# Editing an antibody against a Coccomyxa SUMO

A glutamate sits in a surface loop of the target with an aspartate close by on either side, forming a patch of concentrated negative charge. The target is the small ubiquitin-related modifier (SUMO) of Coccomyxa, and the binder is an antibody Fv. All structures and binding effects here come from computation, not from measurement.

Target sequence: MADEEATQAPQQDVKPEIKQDVQHLTLTVVHQDGSRVPFRVKRTTLFDKLFKAYCQKKSLDQNTLVFMGSDGQRLNAHQTPAEFDMEDGDTIEVQTHAIGGRC

Starting heavy and light variable domains: VH: EVQLVESGGGLVQPGGSLRLSCAASGYSISDYPLHWVRQAPGKGLEWVGMINVAIDRTRFNPNFKDRFTISADTSKNTAYLQMNSLRAEDTAVYYCATRSGSHPFLAYWGQGTLVTVSS VL: DIQMTQSPSSLSASVGDRVTITCKSSQSLANDNGSRNFLAWYQQKPGKAPKLLIYWATNLESGVPSRFSGSGSGTDFTLTISSLQPEDFATYYCQQGLSKVITFGQGTKVEIK

The two are predicted to dock like this:
Amino acid sequence: MADEEATQAPQQDVKPEIKQDVQHLTLTVVHQDGSRVPFRVKRTTLFDKLFKAYCQKKSLDQNTLVFMGSDGQRLNAHQTPAEFDMEDGDTIEVQTHAIGGRC
Amino acid sequence: EVQLVESGGGLVQPGGSLRLSCAASGYSISDYPLHWVRQAPGKGLEWVGMINVAIDRTRFNPNFKDRFTISADTSKNTAYLQMNSLRAEDTAVYYCATRSGSHPFLAYWGQGTLVTVSS
Amino acid sequence: DIQMTQSPSSLSASVGDRVTITCKSSQSLANDNGSRNFLAWYQQKPGKAPKLLIYWATNLESGVPSRFSGSGSGTDFTLTISSLQPEDFATYYCQQGLSKVITFGQGTKVEIK
Repeated sequence: MADEEATQAPQQDVKPEIKQDVQHLTLTVVHQDGSRVPFRVKRTTLFDKLFKAYCQKKSLDQNTLVFMGSDGQRLNAHQTPAEFDMEDGDTIEVQTHAIGGRC
Repeated sequence: EVQLVESGGGLVQPGGSLRLSCAASGYSISDYPLHWVRQAPGKGLEWVGMINVAIDRTRFNPNFKDRFTISADTSKNTAYLQMNSLRAEDTAVYYCATRSGSHPFLAYWGQGTLVTVSS
Repeated sequence: DIQMTQSPSSLSASVGDRVTITCKSSQSLANDNGSRNFLAWYQQKPGKAPKLLIYWATNLESGVPSRFSGSGSGTDFTLTISSLQPEDFATYYCQQGLSKVITFGQGTKVEIK
């Protein structure tokens, strides 16, 4: 019974098949616990799509997370990898907000 | 206020080398990528390359990557363009430029430094 | 790389004229939902550094007069000066910021008639 985790990778939404006429890159989401989840996206993909795929895979609420570029700059859902000049192999760091925000 | 000041331009013979400096003030060069853009006399703008100090990344226009390198010294808040194997067609005004915090386009420019490559 | 082609290469106009400059890219500059286009416009006067006018194709940079406007999407973009002023005689460049290699249009020189 192998492969259920592999079939849950967001390959269909975030990993389109590689085409020579589009700019695809692999971005790896790294949690402070050391876990790493790779996503295949275009430079023009909205981060919203990537954040939703990550949260679905981890069963997390997106509102409890902060996503940051490798330079510590916060990434917002309406932005794209191109705006941050991201390249293949770049990482996105994710951290949990302090518990008990505006509940 | 963000300010960028280029220096180090001058006359150099073909095959020679020259290092340009871009001294920044009003922000840290670790905050945003710093770009070099050149303009040959009477011609348009040509992007040379950039350095992102925060993630230790350089990127070049393919026309230059074998002859030019970009570095930075954060303690002096200064970026450098090292130009080697210079040719007559490298004669240009060289600008450094950087983005604003709100968008990735080049909001701040230095006044440029002239490099003349002539025998 | 993405080629940027401006039209016209030069034009002559009088103070008060409406001026239109076009820029065409070899590839779409839009993000996936079309909400942003990776296109900027710059003004350059002789002996001076370029000055950013328009970012994201339509957004006016702070301190730029409202007579300047940008429009278009995808591959076709326009810079408009609604009523040309004496200080607007300059060369104008478009620039794409989508690809890893930044490229500029060849420039459009606006001269006094």

Antibody residues carry H: for heavy or L: for light, and target residues have no prefix. Numbering is sequential along each chain. Each trial is compared with the baseline, the best design so far.

At the start, CDR-H2 meets the acidic loop, with H:R57 paired to E87 and D90, and H:R59 to D85 and E87. The light chain covers the R43–T45 loop and the helical residues A82 and E83.

## The acidic loop and the threonine loop

Predicted binding by the H:D31->Y + H:R57->H variant trails the baseline by far. H:D31 in CDR-H1 only grazes Q73, whereas H:R57 lies against E87 and forms two salt bridges. The variant has no reliable pose. Histidine is shorter and mostly uncharged, making it the likelier culprit, though the edits are not separated.

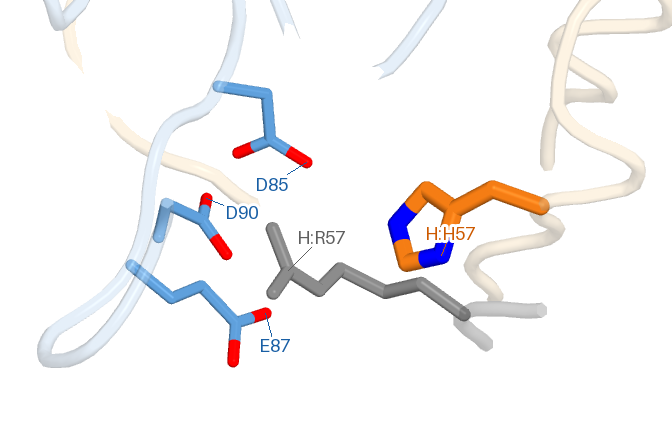
H:R57->H beside D85, E87 and D90, with the old side chain gray, the new one orange and target residues blue, as in all close-ups. In every panel, a dashed line is a polar contact in that particular model; a bond that most other predictions lack is treated as absent in the text.

With L:D32->P, modelled binding drops steeply. This CDR-L1 aspartate hydrogen-bonds to T44 and T45 and also pairs backbone to backbone with T44. Proline has neither a carboxylate nor a backbone NH, and it constrains the loop, which may explain why no dependable pose emerges.

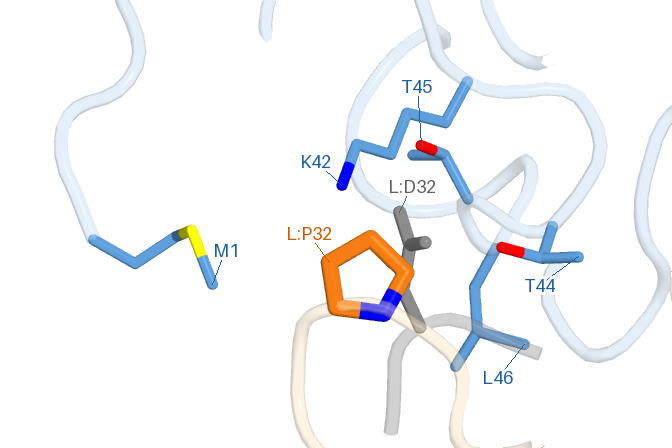
L:D32->P near K42, T44, T45 and L46.

For L:D32->H + L:L98->F, the prediction is much weaker binding. L:L98 in CDR-L3 rests on T44 and makes a backbone hydrogen bond with R43, so both edits put rings beside the same target loop. The variant cannot be placed with confidence, and crowding or the lost carboxylate could be responsible.

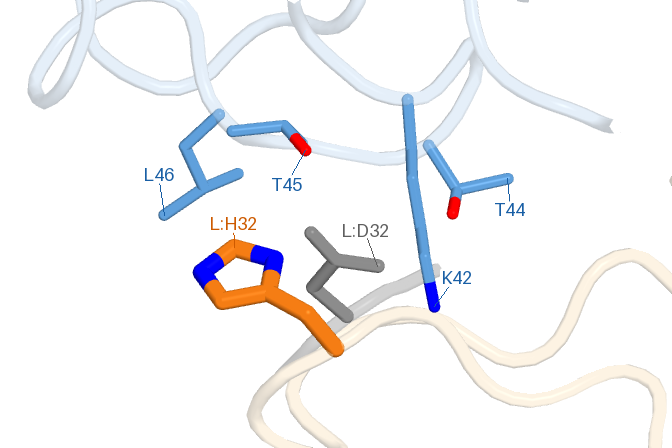
L:D32->H near K42, T44, T45 and L46.

## Around S70, the helix and CDR-H3

Computed binding by H:I55->Y + H:R99->S falls short of the baseline. In CDR-H2, H:I55 lies against S70 and D71; the larger tyrosine keeps S70 but trades D71 for M86. In CDR-H3, serine loses the light touch of H:R99 on E83 and removes a positive charge near an acidic surface. Either edit could carry the cost.

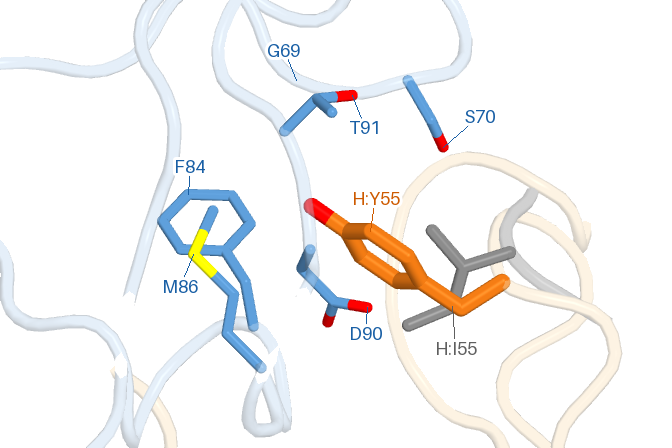
H:I55->Y near S70, F84, M86 and D90, with the old binder laid onto the new pose.

L:F38->I sends predicted binding sharply down. The CDR-L1 phenylalanine sits against A82 in the helix, and with isoleucine there is no trustworthy pose. Both are hydrophobic, so the reach and flat face of the ring probably matter.

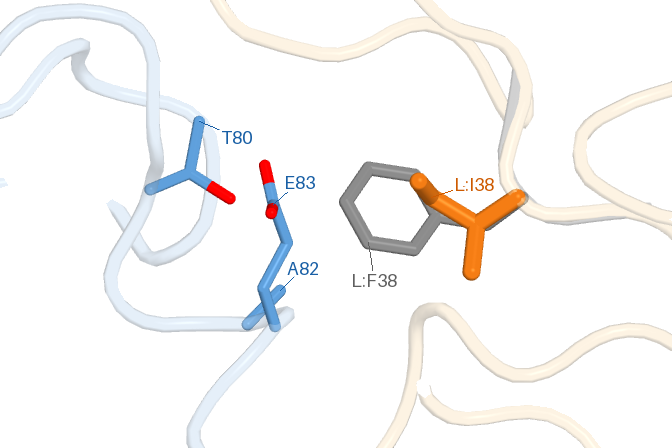
L:F38->I near T80, A82 and E83, with the variant laid onto the earlier pose.

The call for H:S100->D is enhanced predicted binding. Neither serine nor aspartate at this CDR-H3 position makes steady contact with the target, but L:D32 gains a salt bridge with K42. The effect seems indirect, and the contacts do not show how it arises. This edit joins the baseline, in which L:N31 and L:N33 rest on L46, and L:F38 on both A82 and E83.

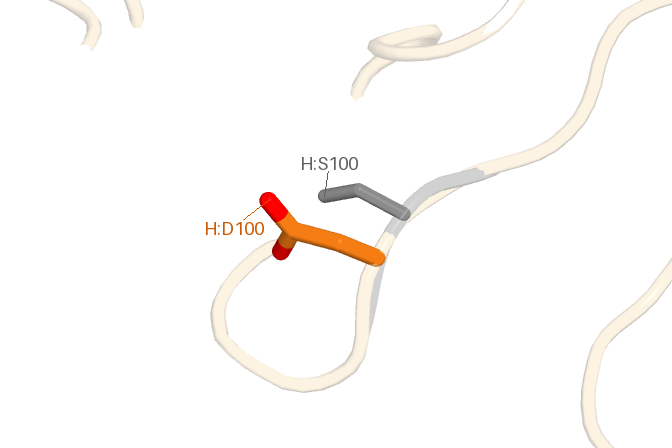
H:S100->D, with no target residue close enough to draw.

## CDR-L1 along L46 and the helix

Modelled binding by H:P33->T + L:N31->P lags far behind the baseline. Position H:33 in CDR-H1 has no steady contact either way, and L:P31 still touches L46. However, L:D32 loses its packing on T45 and L:N33 leaves L46, while H:P104 gains contact with E83. The new proline may distort CDR-L1, although the heavy-chain edit could contribute.

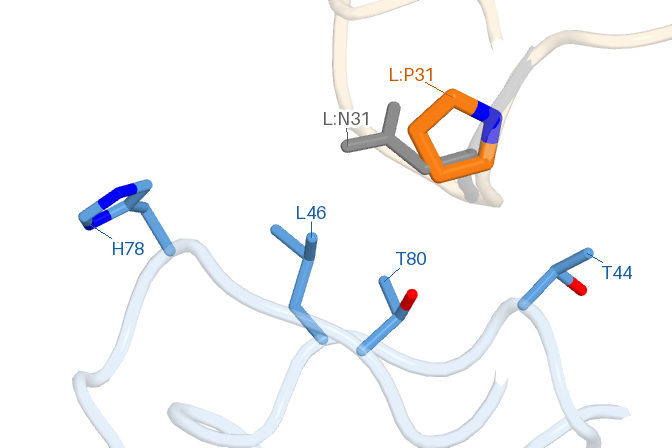
L:N31->P near T44, L46, H78 and T80.

With L:A30->F, computed binding drops heavily. The alanine only brushes T44, yet the variant has no reliable pose. So slight a contact explains little; a bulky ring may disturb the loop that presents L:D32.

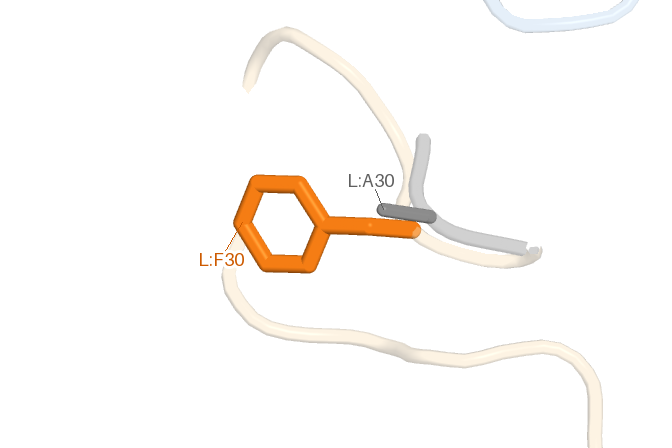
L:A30->F, with the variant laid onto the earlier pose and no target residue close enough to draw.

L:A30->Y + L:N33->L is predicted to reduce binding greatly. Besides adding a ring at L:30, it replaces the polar asparagine lying against L46 with leucine. Again no dependable pose emerges. This fits a dislike of bulk at L:30 and leaves the leucine's own effect unknown.

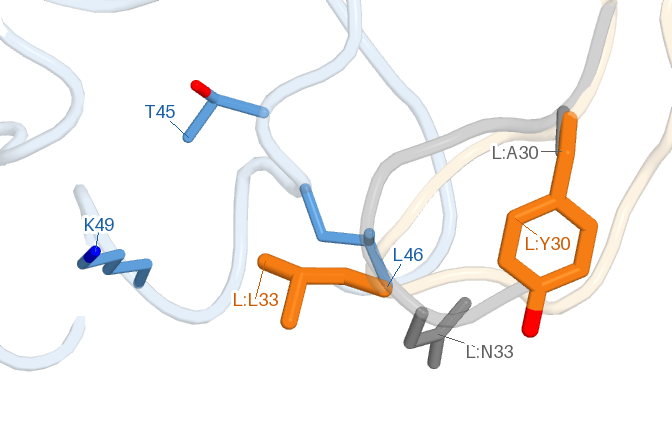
L:N33->L + L:A30->Y near T45, L46 and K49, with the variant laid onto the earlier pose.

Predicted binding by L:F38->W trails the baseline. Tryptophan keeps the contacts with A82 and E83, but H:I55 loses S70 and H:R59 comes near the like-charged R43. The larger ring may nudge the whole antibody, suggesting that size matters here as well as aromatic character.

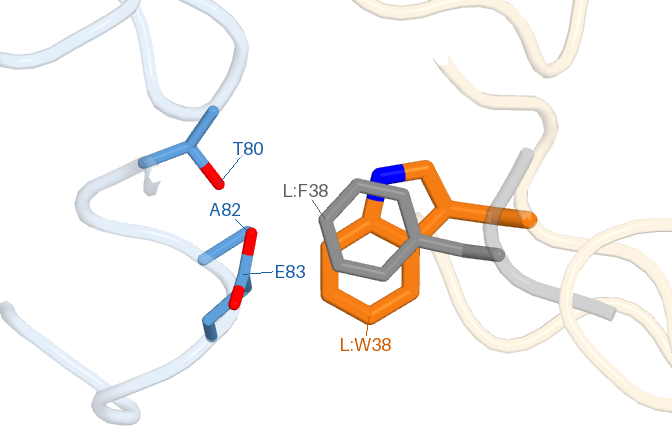
L:F38->W beside T80, A82 and E83.

## The acidic loop and neighbouring R43

With H:R59->A + L:F38->T, modelled binding plunges. Alanine gives up the salt bridges to D85 and E87, threonine no longer holds the helix, and L:D32 loses its packing on T45. Two separate anchors go at once, so their shares of the loss are unknown.

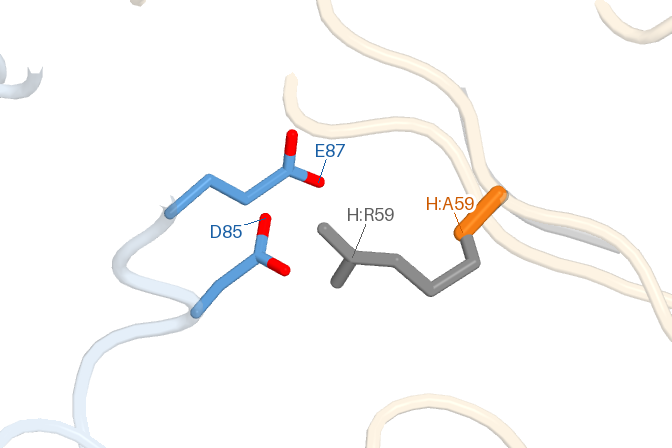
H:R59->A near D85 and E87.

For H:I55->V + H:R57->I, the prediction is far weaker binding. Valine leaves S70 and D71 and only grazes E87 and D90. Isoleucine still touches E87 but cannot keep the arginine's salt bridges or its hydrogen bond to the D85 backbone.

The pose shifts: H:R99 pairs with D85, H:P33 rests on it, and L:K100 forms a backbone hydrogen bond with V22. Meanwhile H:R59 loses its D85 bridge and E87 packing, and L:D32 its T44 packing. The new contacts apparently do not compensate.

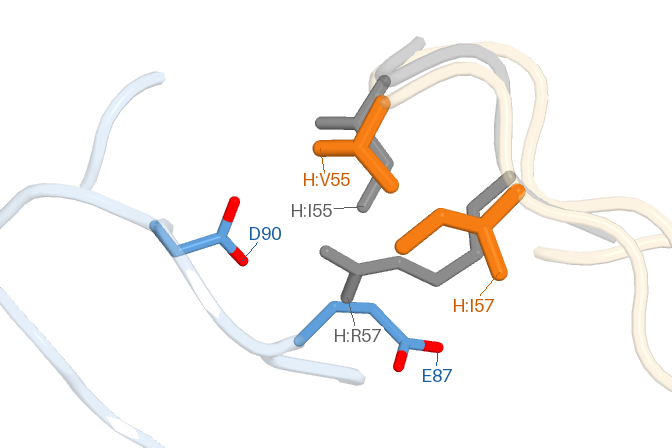
H:R57->I + H:I55->V near E87 and D90, with the old binder laid onto the new pose.

Computed binding by H:R57->G is far below the baseline. Glycine removes the side chain that bridges E87 and D90 and makes the loop more flexible, leaving no trustworthy pose. This single edit shows how heavily the modelled interface relies on position H:57.

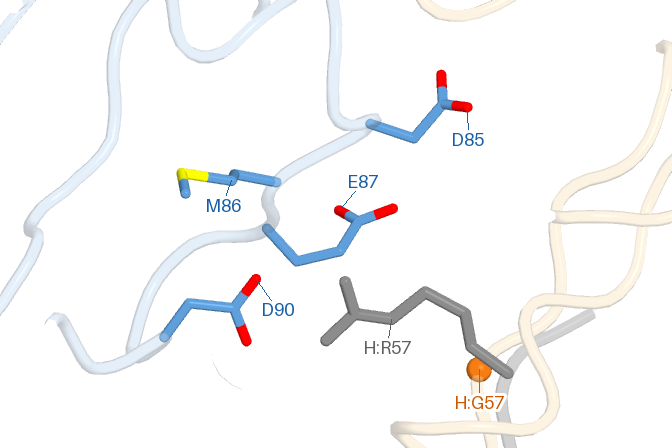
H:R57->G near D85, M86, E87 and D90.

With L:S99->A, predicted binding holds about steady. Both residues merely brush R43 from CDR-L3, so the hydroxyl seems dispensable. H:R59 also approaches R43, with no evident net cost. The baseline keeps its serine.

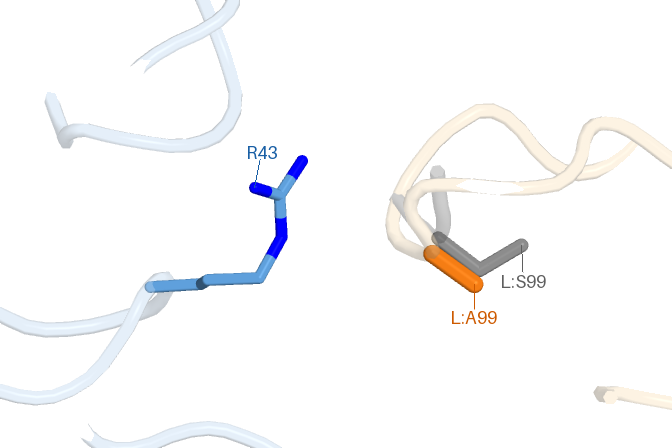
L:S99->A beside R43.

H:R57->K is expected to reduce binding. Lysine retains the E87 salt bridge and the hydrogen bond to the D85 backbone, but loses the D90 bridge and the packing on E87. Charge alone seems to do part of the job, while arginine's longer, forked side chain can engage both carboxylates.

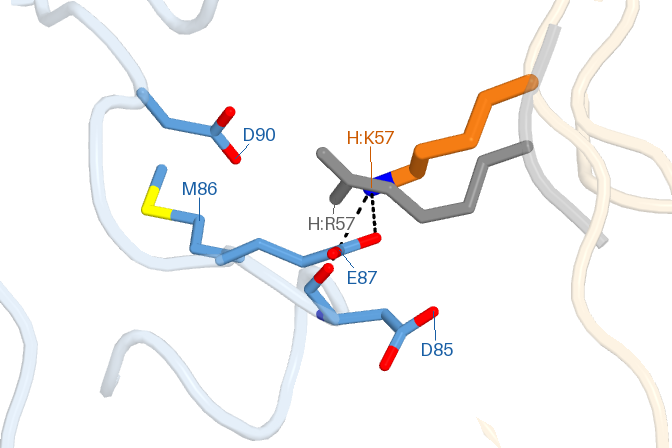
H:R57->K beside D85, M86, E87 and D90.

## CDR-H2 beside F84

Predicted binding by H:N52->K + H:S102->L surpasses the baseline. The CDR-H2 asparagine only skims D71, whereas lysine hydrogen-bonds to the backbone of F84 in the helix and lies against D85. Position H:102 in CDR-H3 has no steady contact before or after. Elsewhere, H:P104 settles on E83 and H:R59 nears R43.

A long, positive side chain suits this acidic surface, so lysine is the more obvious contributor, but neither edit is tested alone. Both join the baseline.

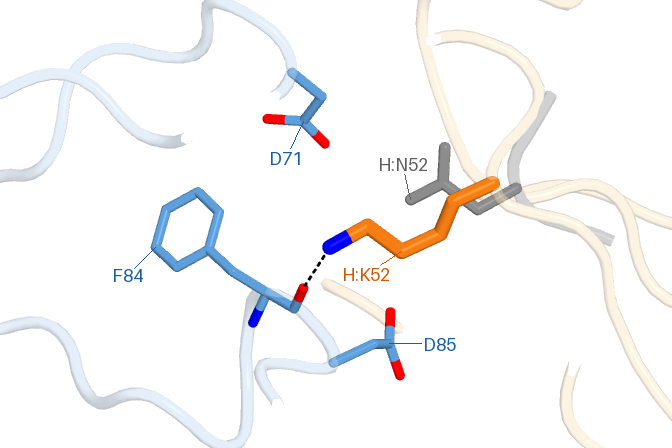
H:N52->K near D71, F84 and D85.

With H:K52->L + L:R36->W, modelled binding drops steeply. Leucine cannot donate the side-chain hydrogen bond and scarcely reaches F84. In CDR-L1, L:R36 only grazes H78, while tryptophan lands on L46. The pose shifts, H:M50 leaves D85, and H:R57 loses its hold on E87. Either edit could drive the move.

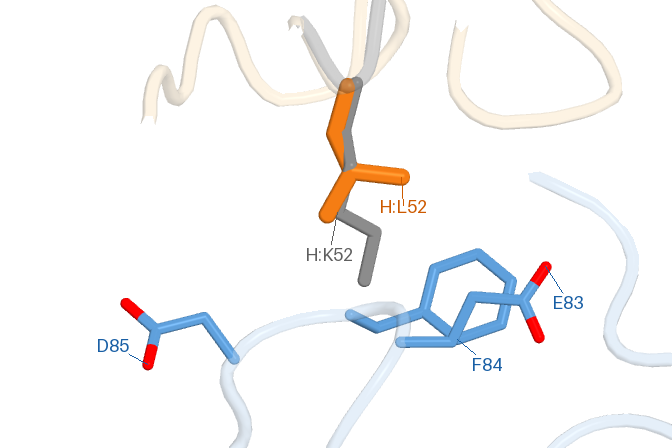
H:K52->L near E83, F84 and D85, with the old binder laid onto the new pose.

The call for H:K52->E is much weaker predicted binding. The hydrogen-bond donor facing the F84 backbone becomes a negative charge beside D85, and no reliable pose remains. Repulsion and the lost bond are both plausible causes.

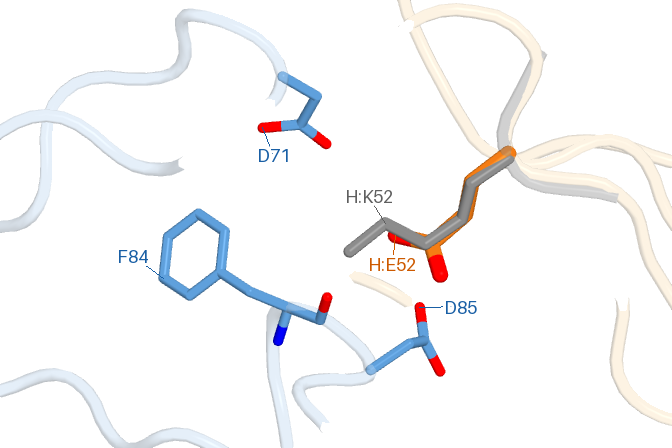
H:K52->E near D71, F84 and D85, with the variant laid onto the earlier pose.

## What this target wants

The best design carries H:N52->K + H:S100->D + H:S102->L. It has a confidently modelled interface and is predicted to bind far better than the start.

Final sequences: VH: EVQLVESGGGLVQPGGSLRLSCAASGYSISDYPLHWVRQAPGKGLEWVGMIKVAIDRTRFNPNFKDRFTISADTSKNTAYLQMNSLRAEDTAVYYCATRDGLHPFLAYWGQGTLVTVSS VL: DIQMTQSPSSLSASVGDRVTITCKSSQSLANDNGSRNFLAWYQQKPGKAPKLLIYWATNLESGVPSRFSGSGSGTDFTLTISSLQPEDFATYYCQQGLSKVITFGQGTKVEIK

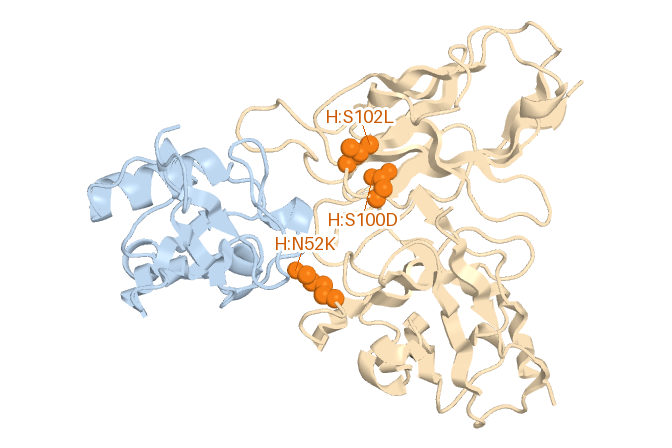
The whole final complex, with the target pale blue, the binder pale orange and the side chains that differ from the start as orange spheres.

The predictions favor long, positive side chains facing the acidic loop: arginine at H:57 for E87 and D90, arginine at H:59 for D85 and E87, and lysine at H:52 for the F84 backbone. The case for H:R59 rests on its contacts and one paired edit. Neutral residues at H:57 and a negative charge at H:52 are best avoided, and even lysine at H:57 falls short.

On the light chain, they favor aspartate at L:32 to hydrogen-bond with the threonine loop, and phenylalanine at L:38 against A82 and E83, where both smaller and larger replacements fare worse. They argue against bulky rings at L:30 and prolines at L:31 or L:32, although the L:31 proline appears only in a pair.

Finally, they favor aspartate at H:100 and accommodate leucine at H:102. Neither holds a steady contact with the target, so CDR-H3 positions just outside the interface also deserve attention.